Side-chain replacements in a nanobody directed at a Bacteroidales helix-turn-helix protein

The target was a helix-turn-helix domain-containing protein from Bacteroidales.

Target sequence: EAWLEWSRNIALSLVEYMESNGLNRNGLAERLGGSPQYISKILSGKVNFSFKSIAELEQKLNIKLLDVLELA

Starting nanobody, numbered sequentially along the chain: QVQLVESGGGLVQAGGSLRLSCAASGFTISGFSAWWYRQAPGKEREWVAAISKRGSIIWYADSVKGRFTISRDNAKNTVYLQMNSLKPEDTAVYYCNVTEFSRGRLLGRYWGQGTQVTVSA

Co-folded model of the target and the binder:
Amino acid sequence: EAWLEWSRNIALSLVEYMESNGLNRNGLAERLGGSPQYISKILSGKVNFSFKSIAELEQKLNIKLLDVLELA
Amino acid sequence: QVQLVESGGGLVQAGGSLRLSCAASGFTISGFSAWWYRQAPGKEREWVAAISKRGSIIWYADSVKGRFTISRDNAKNTVYLQMNSLKPEDTAVYYCNVTEFSRGRLLGRYWGQGTQVTVSA
């Protein structure tokens, strides 16, 4: 329950990043070094992110994602 | 003064439809993602749907997928939830929420007061 809400919050924060930077899914994939399938997965709102994967996203995009976990 | 107000709730028979509205005043929702939640008596609040600020990404809880449609009209400063094929299990107070992120940071989050939806068998 709570982790799904966290997953959706992280995903929407990534979508906000895309929309603010004029990126589509391919653009996000390029910045993350990932596949379109990977992008679809992390944007699904159903991923159980590890702390390692959150840290990688923060570093690659220069954003803070752990702040969104305080929304609940 | 900042306010979100839900409307459109009511009593409907199973199989029926309702359209919920969430209107903002005192601020502009175009910079916010928008969310619908619901809470049935004695249960925890559950997420229902979300839409990104430009509408490029839309999500639904599995329990409502295919029956509910979230949308937004930024020019009218309003978010909608079209609820079709309603079931008694959909009975709850429905809450609207808008959330603004910038670079992963939460800048603001506003909640509405809720609107009651009751679905009779």
């Amino acid at each position: 329950e709570a982790w799904l809400e966290w997953s959706r919050n992280i995903a929407l924060s990534l979508v906000e990043y895309m929309e603010s930077n004029g990126l589509n899914r391919n653009g996000l994939a390029e910045r993350l070094g990932g596949s379109p399938q990977y992008i679809s997965k992390i944007l699904s709102g159903k991923v159980n992110f590890s702390f390692k994967s959150i840290a990688e996203l923060e570093q690659k995009l220069n954003i803070k994602l752990l702040d969104v976990l305080e929304l609940a | 003064q900042v306010q979100l107000v839900e409307s459109g709730g009511g009593l409907v028979q199973a199989g029926g439809s309702l359209r919920l509205s969430c209107a903002a005043s005192g601020f502009t929702i175009s910079g916010f993602s928008a969310w619908w939640y619901r809470q049935a008596p004695g249960k925890e609040r559950e997420w229902v749907a979300a839409i990104s600020k430009r509408g490029s990404i839309i999500w639904y809880a599995d329990s409502v997928k295919g029956r509910f449609t979230i949308s937004r009209d930024n020019a009218k400063n309003t978010v909608y939830l079209q609820m079709n094929s309603l079931k008694p299990e959909d009975t709850a107070v429905y809450y609207c929420n808008v959330t603004e992120f910038s670079r992963g940071r939460l800048l603001g989050r506003y909640w509405g007061q809720g609107t009651q939806v009751t679905v009779s068998a």

All structures and changes in binding were predicted computationally, and none was measured.

1. The first variant combined S52R, I57M and G104W. In the binder's CDR2 loop, Ser52 had hydrogen-bonded to target Glu19 and Ile57 had rested on target Val15, while Gly104 in CDR3 had only grazed the target. Once these replacements were introduced, the predicted interaction weakened, and the starting design was kept. No reliable pose emerged, although crowding by the larger side chains was a plausible cause.

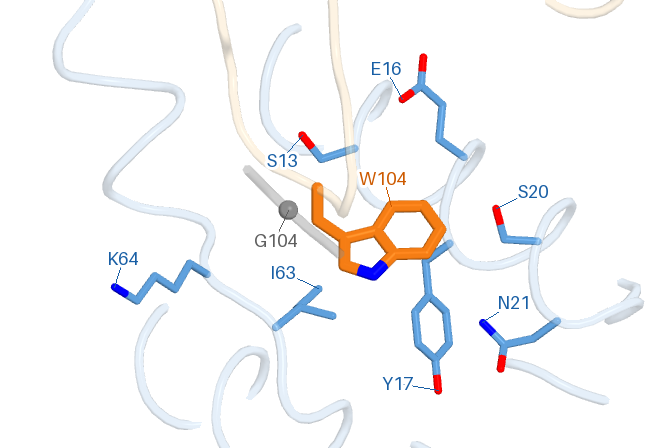
G104W beside target Ser13, Glu16, Ile63 and Lys64, with the old side chain in gray, the new one in orange and target residues in blue. Throughout, dashed lines are the polar contacts of just the one model drawn; the description keeps to bonds found in a majority of the models.

2. K53R, R54L and F101Y were made together. In CDR2, Lys53 had contacted target Glu16, Glu19 and Ser20, and Arg54 target Glu19; in CDR3, Phe101 had lain against target Ser13, Glu16, Val68 and Leu71. Per the model, the combination probably enhanced recognition, and all three replacements were carried forward. Arg53 formed a salt bridge with target Glu19, Leu54 preserved a backbone hydrogen bond to that residue, and Tyr101 gained a hydrogen bond to target Asn9 and contact with Leu12. These gains may have outweighed the lost packing on target Leu71, but no replacement could be credited individually.

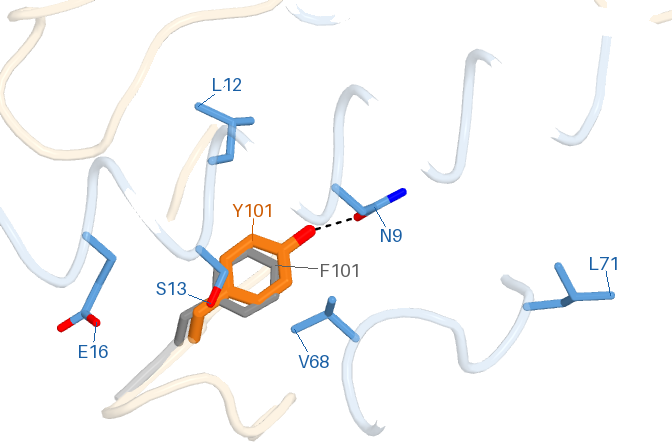
F101Y among target Asn9, Leu12, Ser13, Glu16, Val68 and Leu71.

3. R53Y, L54Y and Y101F altered the same positions, where Arg53 had engaged target Glu19 and Ser20, Leu54 had touched target Glu19, and Tyr101 had bonded to target Asn9. With these present, the binder's modelled hold loosened. The new rings all touched the target, but the salt bridge and hydrogen bonds at these positions disappeared, suggesting that packing alone served this polar surface poorly.

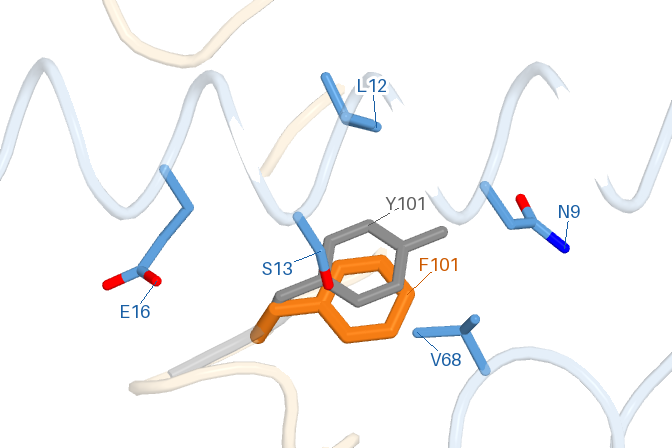
Y101F with target Asn9, Leu12, Ser13, Glu16 and Val68.

4. The next variant carried S56N, Y101F and R109G. Binder Ser56 and Tyr101 had hydrogen-bonded to target Glu19 and Asn9, respectively, and Arg109 in CDR3 had touched target Ala72. Once they were replaced, the computed interaction weakened greatly. The binder could not be placed with confidence, so loss of the tyrosine hydroxyl remained only one possible cause.

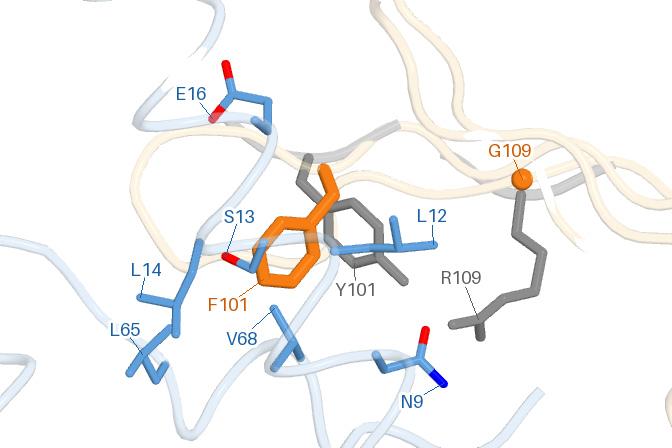
Y101F and R109G laid onto the earlier design's pose, near target Asn9, Leu12, Glu16 and Val68.

5. R53F alone replaced the arginine that had paired with target Glu19 and hydrogen-bonded to Ser20. According to the model, it probably impaired recognition relative to the best design so far. Phe53 lay against target Glu16 and Glu19 and bonded to the latter through its backbone, but the salt bridge and the bond to Ser20 were gone. A positive charge appeared to suit this acidic patch better than a ring.

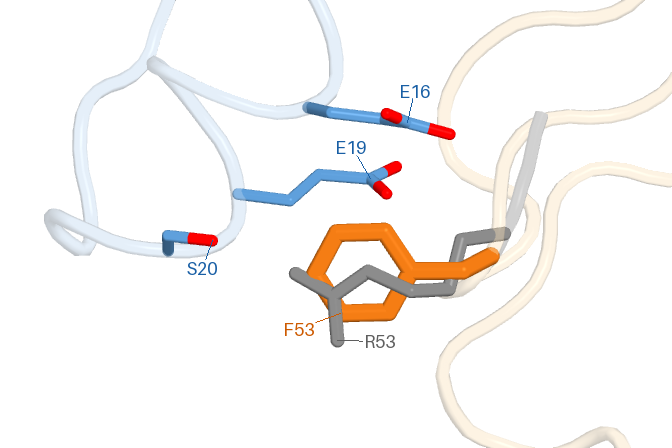
R53F beside target Glu16, Glu19 and Ser20.

6. R53Y was combined with S102Y and R103F in CDR3. Arg53 had engaged target Glu19 and Ser20, Ser102 had brushed target Glu16, and Arg103 had shared a backbone hydrogen bond with target Lys64. With all three rings present, the predicted hold loosened sharply. No dependable pose was obtained; removing positive charge and adding bulk might both have contributed.

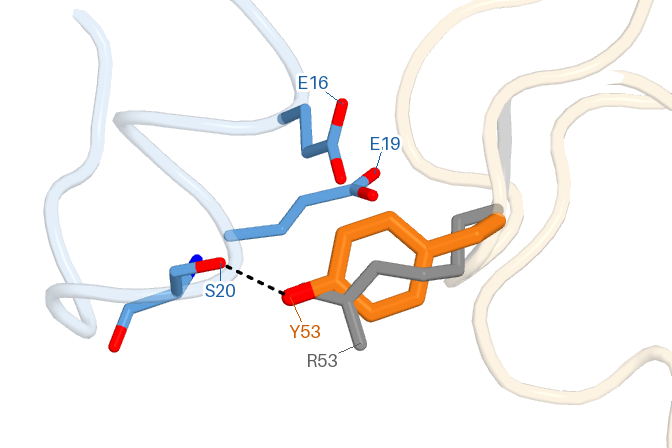
R53Y with target Glu16, Glu19 and Ser20.

7. W59R changed a CDR2 tryptophan that had covered target Arg8, Ala11, Leu12, Ser44 and Gly45 and hydrogen-bonded to the backbone of Leu43. Once it was introduced, the modelled interaction became far weaker, and the pose was uncertain. Arginine presumably could not reproduce the broad packing of the indole ring, and its charge may have been unwelcome beside target Arg8.

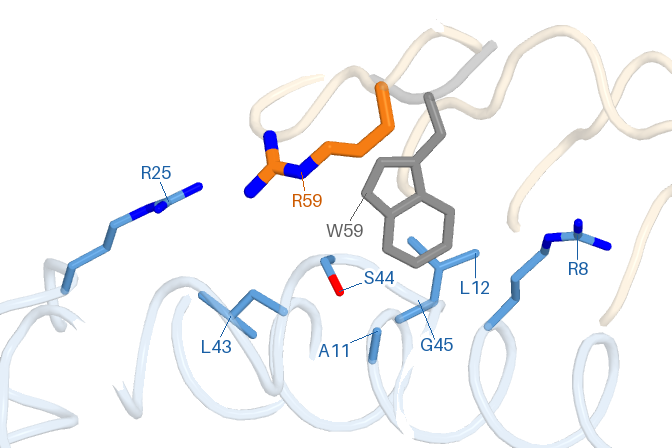
W59R among target Arg8, Ala11, Leu12, Leu43, Ser44 and Gly45.

8. R53Y, Y101P and S102L followed. Arg53 had paired with target Glu19, Tyr101 had stretched along the target helix from Asn9 to Glu16, and Ser102 had skimmed target Glu16. Per the model, the set probably impaired recognition severely, and it yielded no trustworthy pose. Besides the lost charge at position 53, proline removed an aromatic contact surface and may have distorted CDR3.

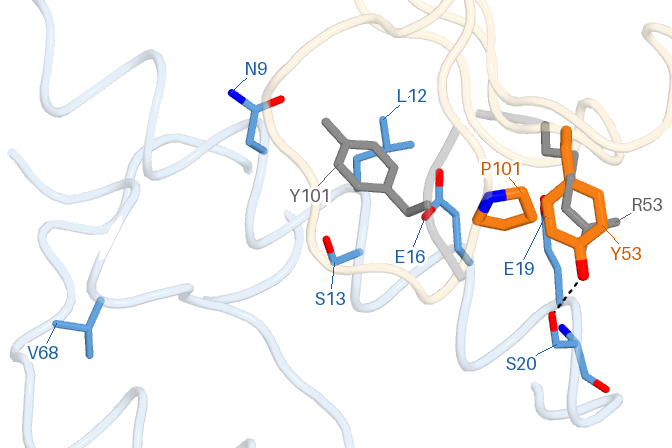
R53Y and Y101P with target Asn9, Leu12, Glu16, Glu19 and Ser20.

9. A50I, R53Y and W59Y all fell in CDR2. Ala50 had scarcely reached target Leu12, Arg53 had engaged target Glu19 and Ser20, and Trp59 had spanned the target from Leu12 to Leu43. With these replacements, the computed hold loosened greatly. The geometry was unresolved, but tyrosine may have been a poor substitute for both the arginine's charge and the tryptophan's larger ring.

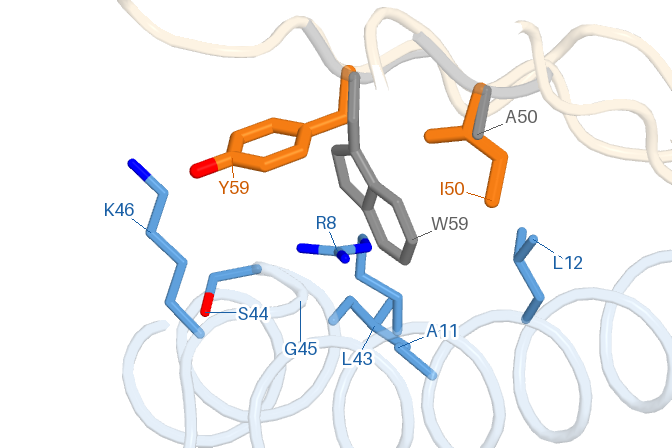
W59Y and A50I laid onto the earlier design's pose, near target Arg8, Ala11, Leu12 and Leu43.

10. R103W changed a binder residue whose contact had been a backbone hydrogen bond with target Lys64. Once tryptophan was introduced, the predicted interaction weakened, and no clear pose was found. Because tryptophan could in principle make the same bond, its bulk or an effect on loop shape seemed a likely cause.

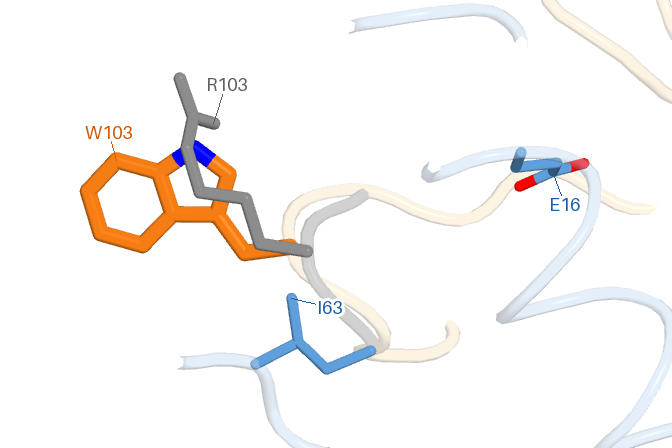
R103W near target Glu16 and Ile63.

11. S33Y replaced a CDR1 serine that had lightly touched target Leu12. The model indicated that it probably impaired recognition severely. There was no reliable structure to inspect, but a rigid ring may not have fitted so close to the target helix.

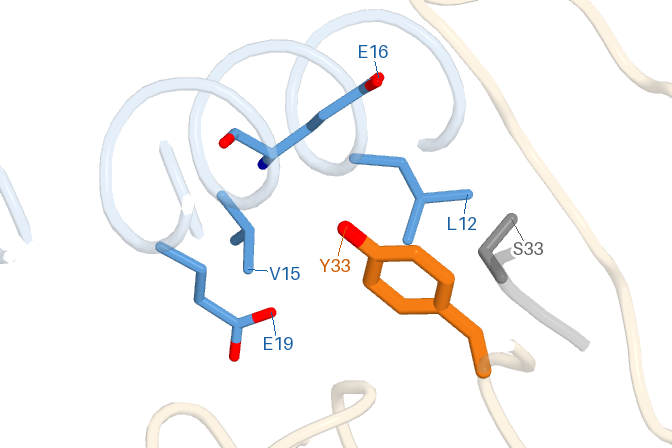
S33Y with target Leu12, Val15, Glu16 and Glu19.

12. S52T added a methyl group to the binder serine that had hydrogen-bonded to target Glu19. With threonine present, the hold was expected to loosen. The pose was uncertain, but since the hydroxyl remained available, the result suggested little room at this position, as would also fit the earlier variant containing S52R.

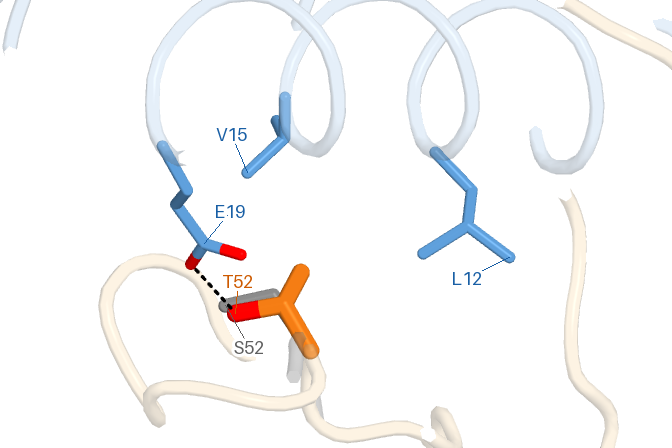
S52T beside target Leu12, Val15 and Glu19.

13. S33A, Y101N and S102W were tested together. Ser33 and Ser102 had grazed target Leu12 and Glu16, respectively, whereas Tyr101 had bonded to target Asn9 and packed along its helix. Once these were replaced, the computed interaction weakened. The binder shifted: Ala33 rested on target Leu12, Trp102 hardly reached target Glu16, Asn101 made no stable contact, and framework Tyr37 lost target Glu5. Removal of the ring at position 101 may have unseated the binder.

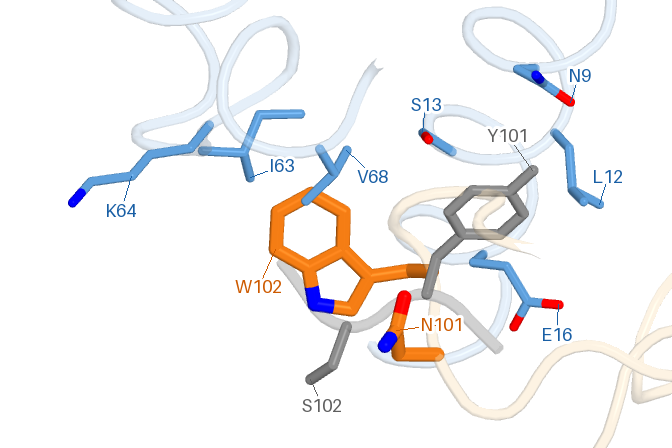
Y101N and S102W with target Asn9, Leu12, Ser13, Glu16 and Val68.

14. Another variant carried F32Y, T99R and R103G. Neither Phe32 in CDR1 nor Thr99 in CDR3 had made a steady contact, and Arg103 had bonded to the backbone of target Lys64. Per the model, the set probably enhanced recognition, and it became the best design so far. Arg99 formed a salt bridge with target Glu5 and a hydrogen bond to Asn9, Gly103 kept the backbone bond, and Tyr32 remained uninvolved. Binder Arg53 also gained a salt bridge to target Glu16, and Gly104 a backbone hydrogen bond to target Ser13. New charge pairing and a more pliable loop were plausible reasons, though their effects were not separated.

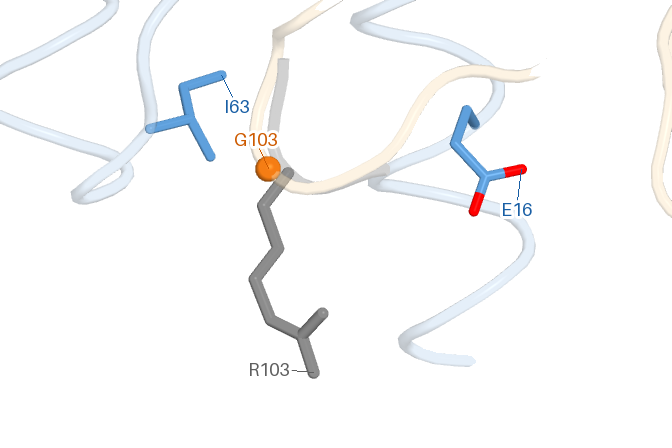
R103G near target Glu16 and Ile63.

15. L54F, Y101N and L106S came next. Leu54 had contacted target Glu19, Tyr101 had engaged target Asn9, Leu12, Ser13 and Glu16, and Leu106 in CDR3 had touched target Glu70. With these replacements, the predicted hold loosened sharply. Asn101 still reached the helix and Ser106 met target Asn9, but Phe54 and Arg53 lacked the earlier backbone bonds to target Glu19, and Arg53 lost target Ser20. The new contacts apparently could not offset a disturbed CDR2 and the missing tyrosine ring.

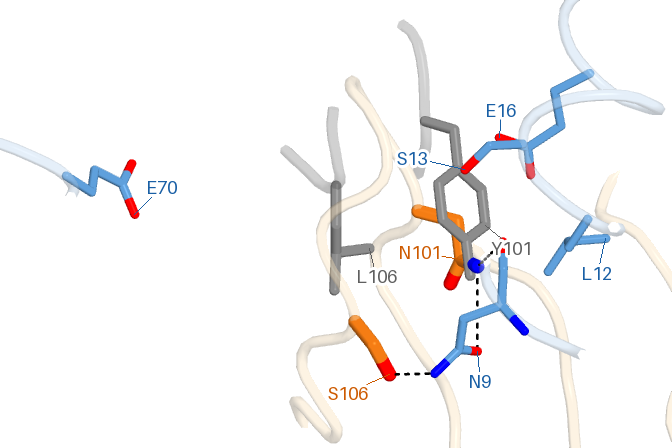
Y101N and L106S with target Asn9, Leu12, Ser13, Glu16 and Glu70.

16. I57A shortened the CDR2 side chain that had rested on target Val15. Once it was introduced, the modelled interaction strengthened greatly, and the replacement was carried forward. Ala57 still touched Val15, binder Ser52 and Trp59 now reached it too, and Ser33 settled against target Leu12. Some packing was lost, including that of Trp59 on target Arg8 and Ser44. The smaller side chain probably let its neighbours approach the helix's hydrophobic face more closely.

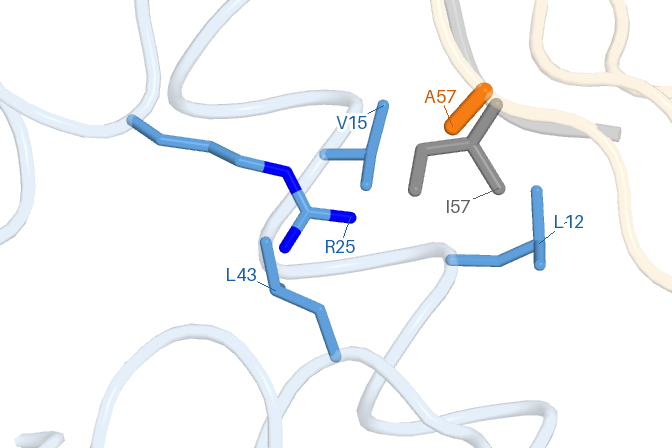
I57A among target Leu12, Val15, Arg25 and Leu43.

17. S33R, A57V and R99N were combined. Ser33 had contacted target Leu12, Ala57 target Val15, and Arg99 target Glu5 and Asn9. According to the model, the set probably impaired recognition. Arg33 made polar contacts with target Asn9, Ser13 and Glu16, and Val57 touched target Leu12 and Val15. However, Asn99 only brushed target Asn9, and Ser52 lost target Val15 and Glu19. The missing salt bridge to Glu5 and renewed bulk at position 57 may have outweighed the gains.

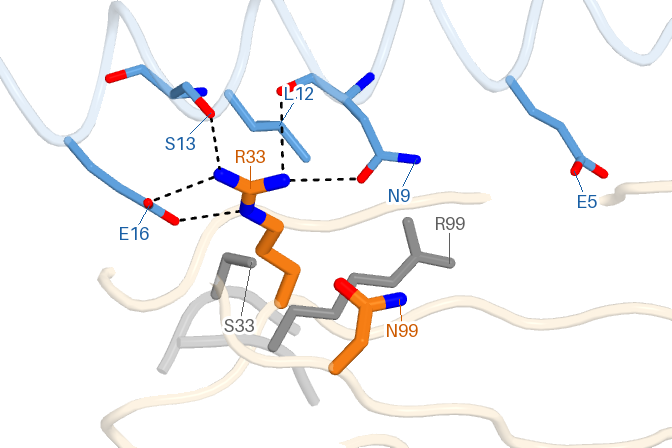
S33R and R99N with target Glu5, Asn9, Leu12, Ser13 and Glu16.

18. S33Y, W59I and R109E affected all three CDRs. Ser33 had touched target Leu12, Trp59 had engaged target Ala11, Leu12, Val15 and Leu43, and Arg109 had paired with target Glu70. With these replacements, the computed hold became far looser, and no credible pose resulted. S33Y had already been unfavorable alone, and losing the indole and placing an acid near Glu70 may have added to the cost.

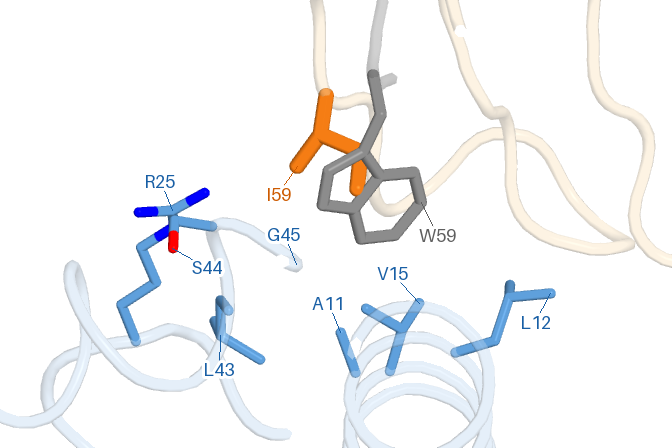
W59I among target Ala11, Leu12, Val15 and Leu43.

19. R53K, Y101F and L106P were made together. Arg53 had engaged target Glu16, Glu19 and Ser20, Tyr101 had bonded to target Asn9, and Leu106 had rested on target Val68. Once they were replaced, the predicted interaction weakened greatly. Lys53 merely touched target Glu16, Phe101 lacked the hydrogen bond, and Pro106 only grazed target Asp67. Binder Gly104 also lost its bond to target Ser13, suggesting that a reshaped CDR3 compounded the loss of polar contacts.

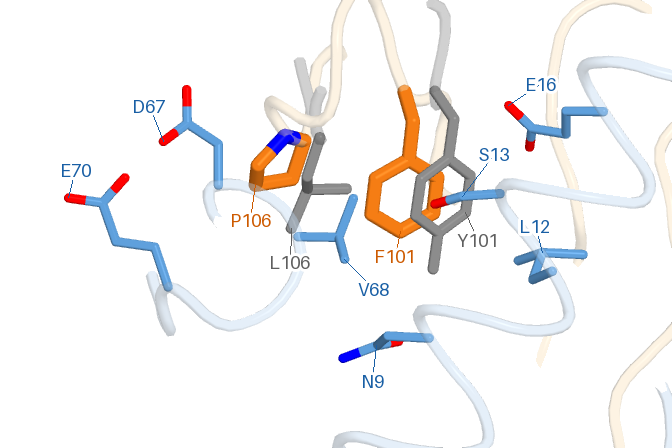
Y101F and L106P with target Asn9, Leu12, Ser13, Glu16, Asp67 and Val68.

The best design overall was variant 16, which carried F32Y, K53R, R54L, I57A, T99R, F101Y and R103G. It was predicted to bind far better than the starting nanobody, and its interface was modelled with confidence.

Final sequence: QVQLVESGGGLVQAGGSLRLSCAASGFTISGYSAWWYRQAPGKEREWVAAISRLGSAIWYADSVKGRFTISRDNAKNTVYLQMNSLKPEDTAVYYCNVREYSGGRLLGRYWGQGTQVTVSA

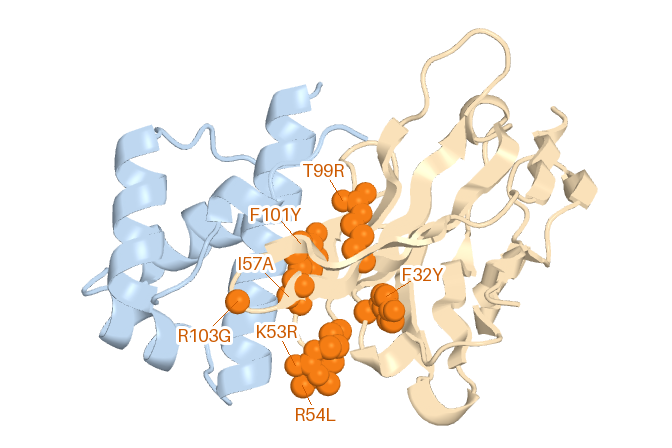
The whole final complex, with the target in pale blue, the binder in pale orange and side chains that differ from the start as orange spheres.

The predictions favored a binder that fitted closely against the target helix running from Glu5 to Ser20, covering its hydrophobic middle and pairing with the acids at either end. In the middle, this meant tryptophan at binder position 59, lying over target Ala11, Leu12 and Val15 and bonding to the backbone of Leu43, with small residues at binder positions 33, 52 and 57. Alanine at 57 was the only gain traced to a single replacement.

At the ends, the predictions favored binder Arg53 beside target Glu16 and Ser20, serines at 52 and 56 for hydrogen bonds to target Glu19, and Arg99 beside target Glu5. In CDR3, Tyr101 supplied both a ring for packing and a hydrogen bond to target Asn9, while glycines at 103 and 104 bonded through their backbones to target Lys64 and Ser13. The support for Ser56, Arg99, Tyr101 and these glycines came only from combined replacements.

The predictions disfavored aromatic residues at binder positions 33, 53 and 103, even modest branching at 52, and every variant that gave up Trp59 or Tyr101. Added bulk was generally unhelpful in the modelled complexes, where close fit and well-placed polar groups appeared to matter more.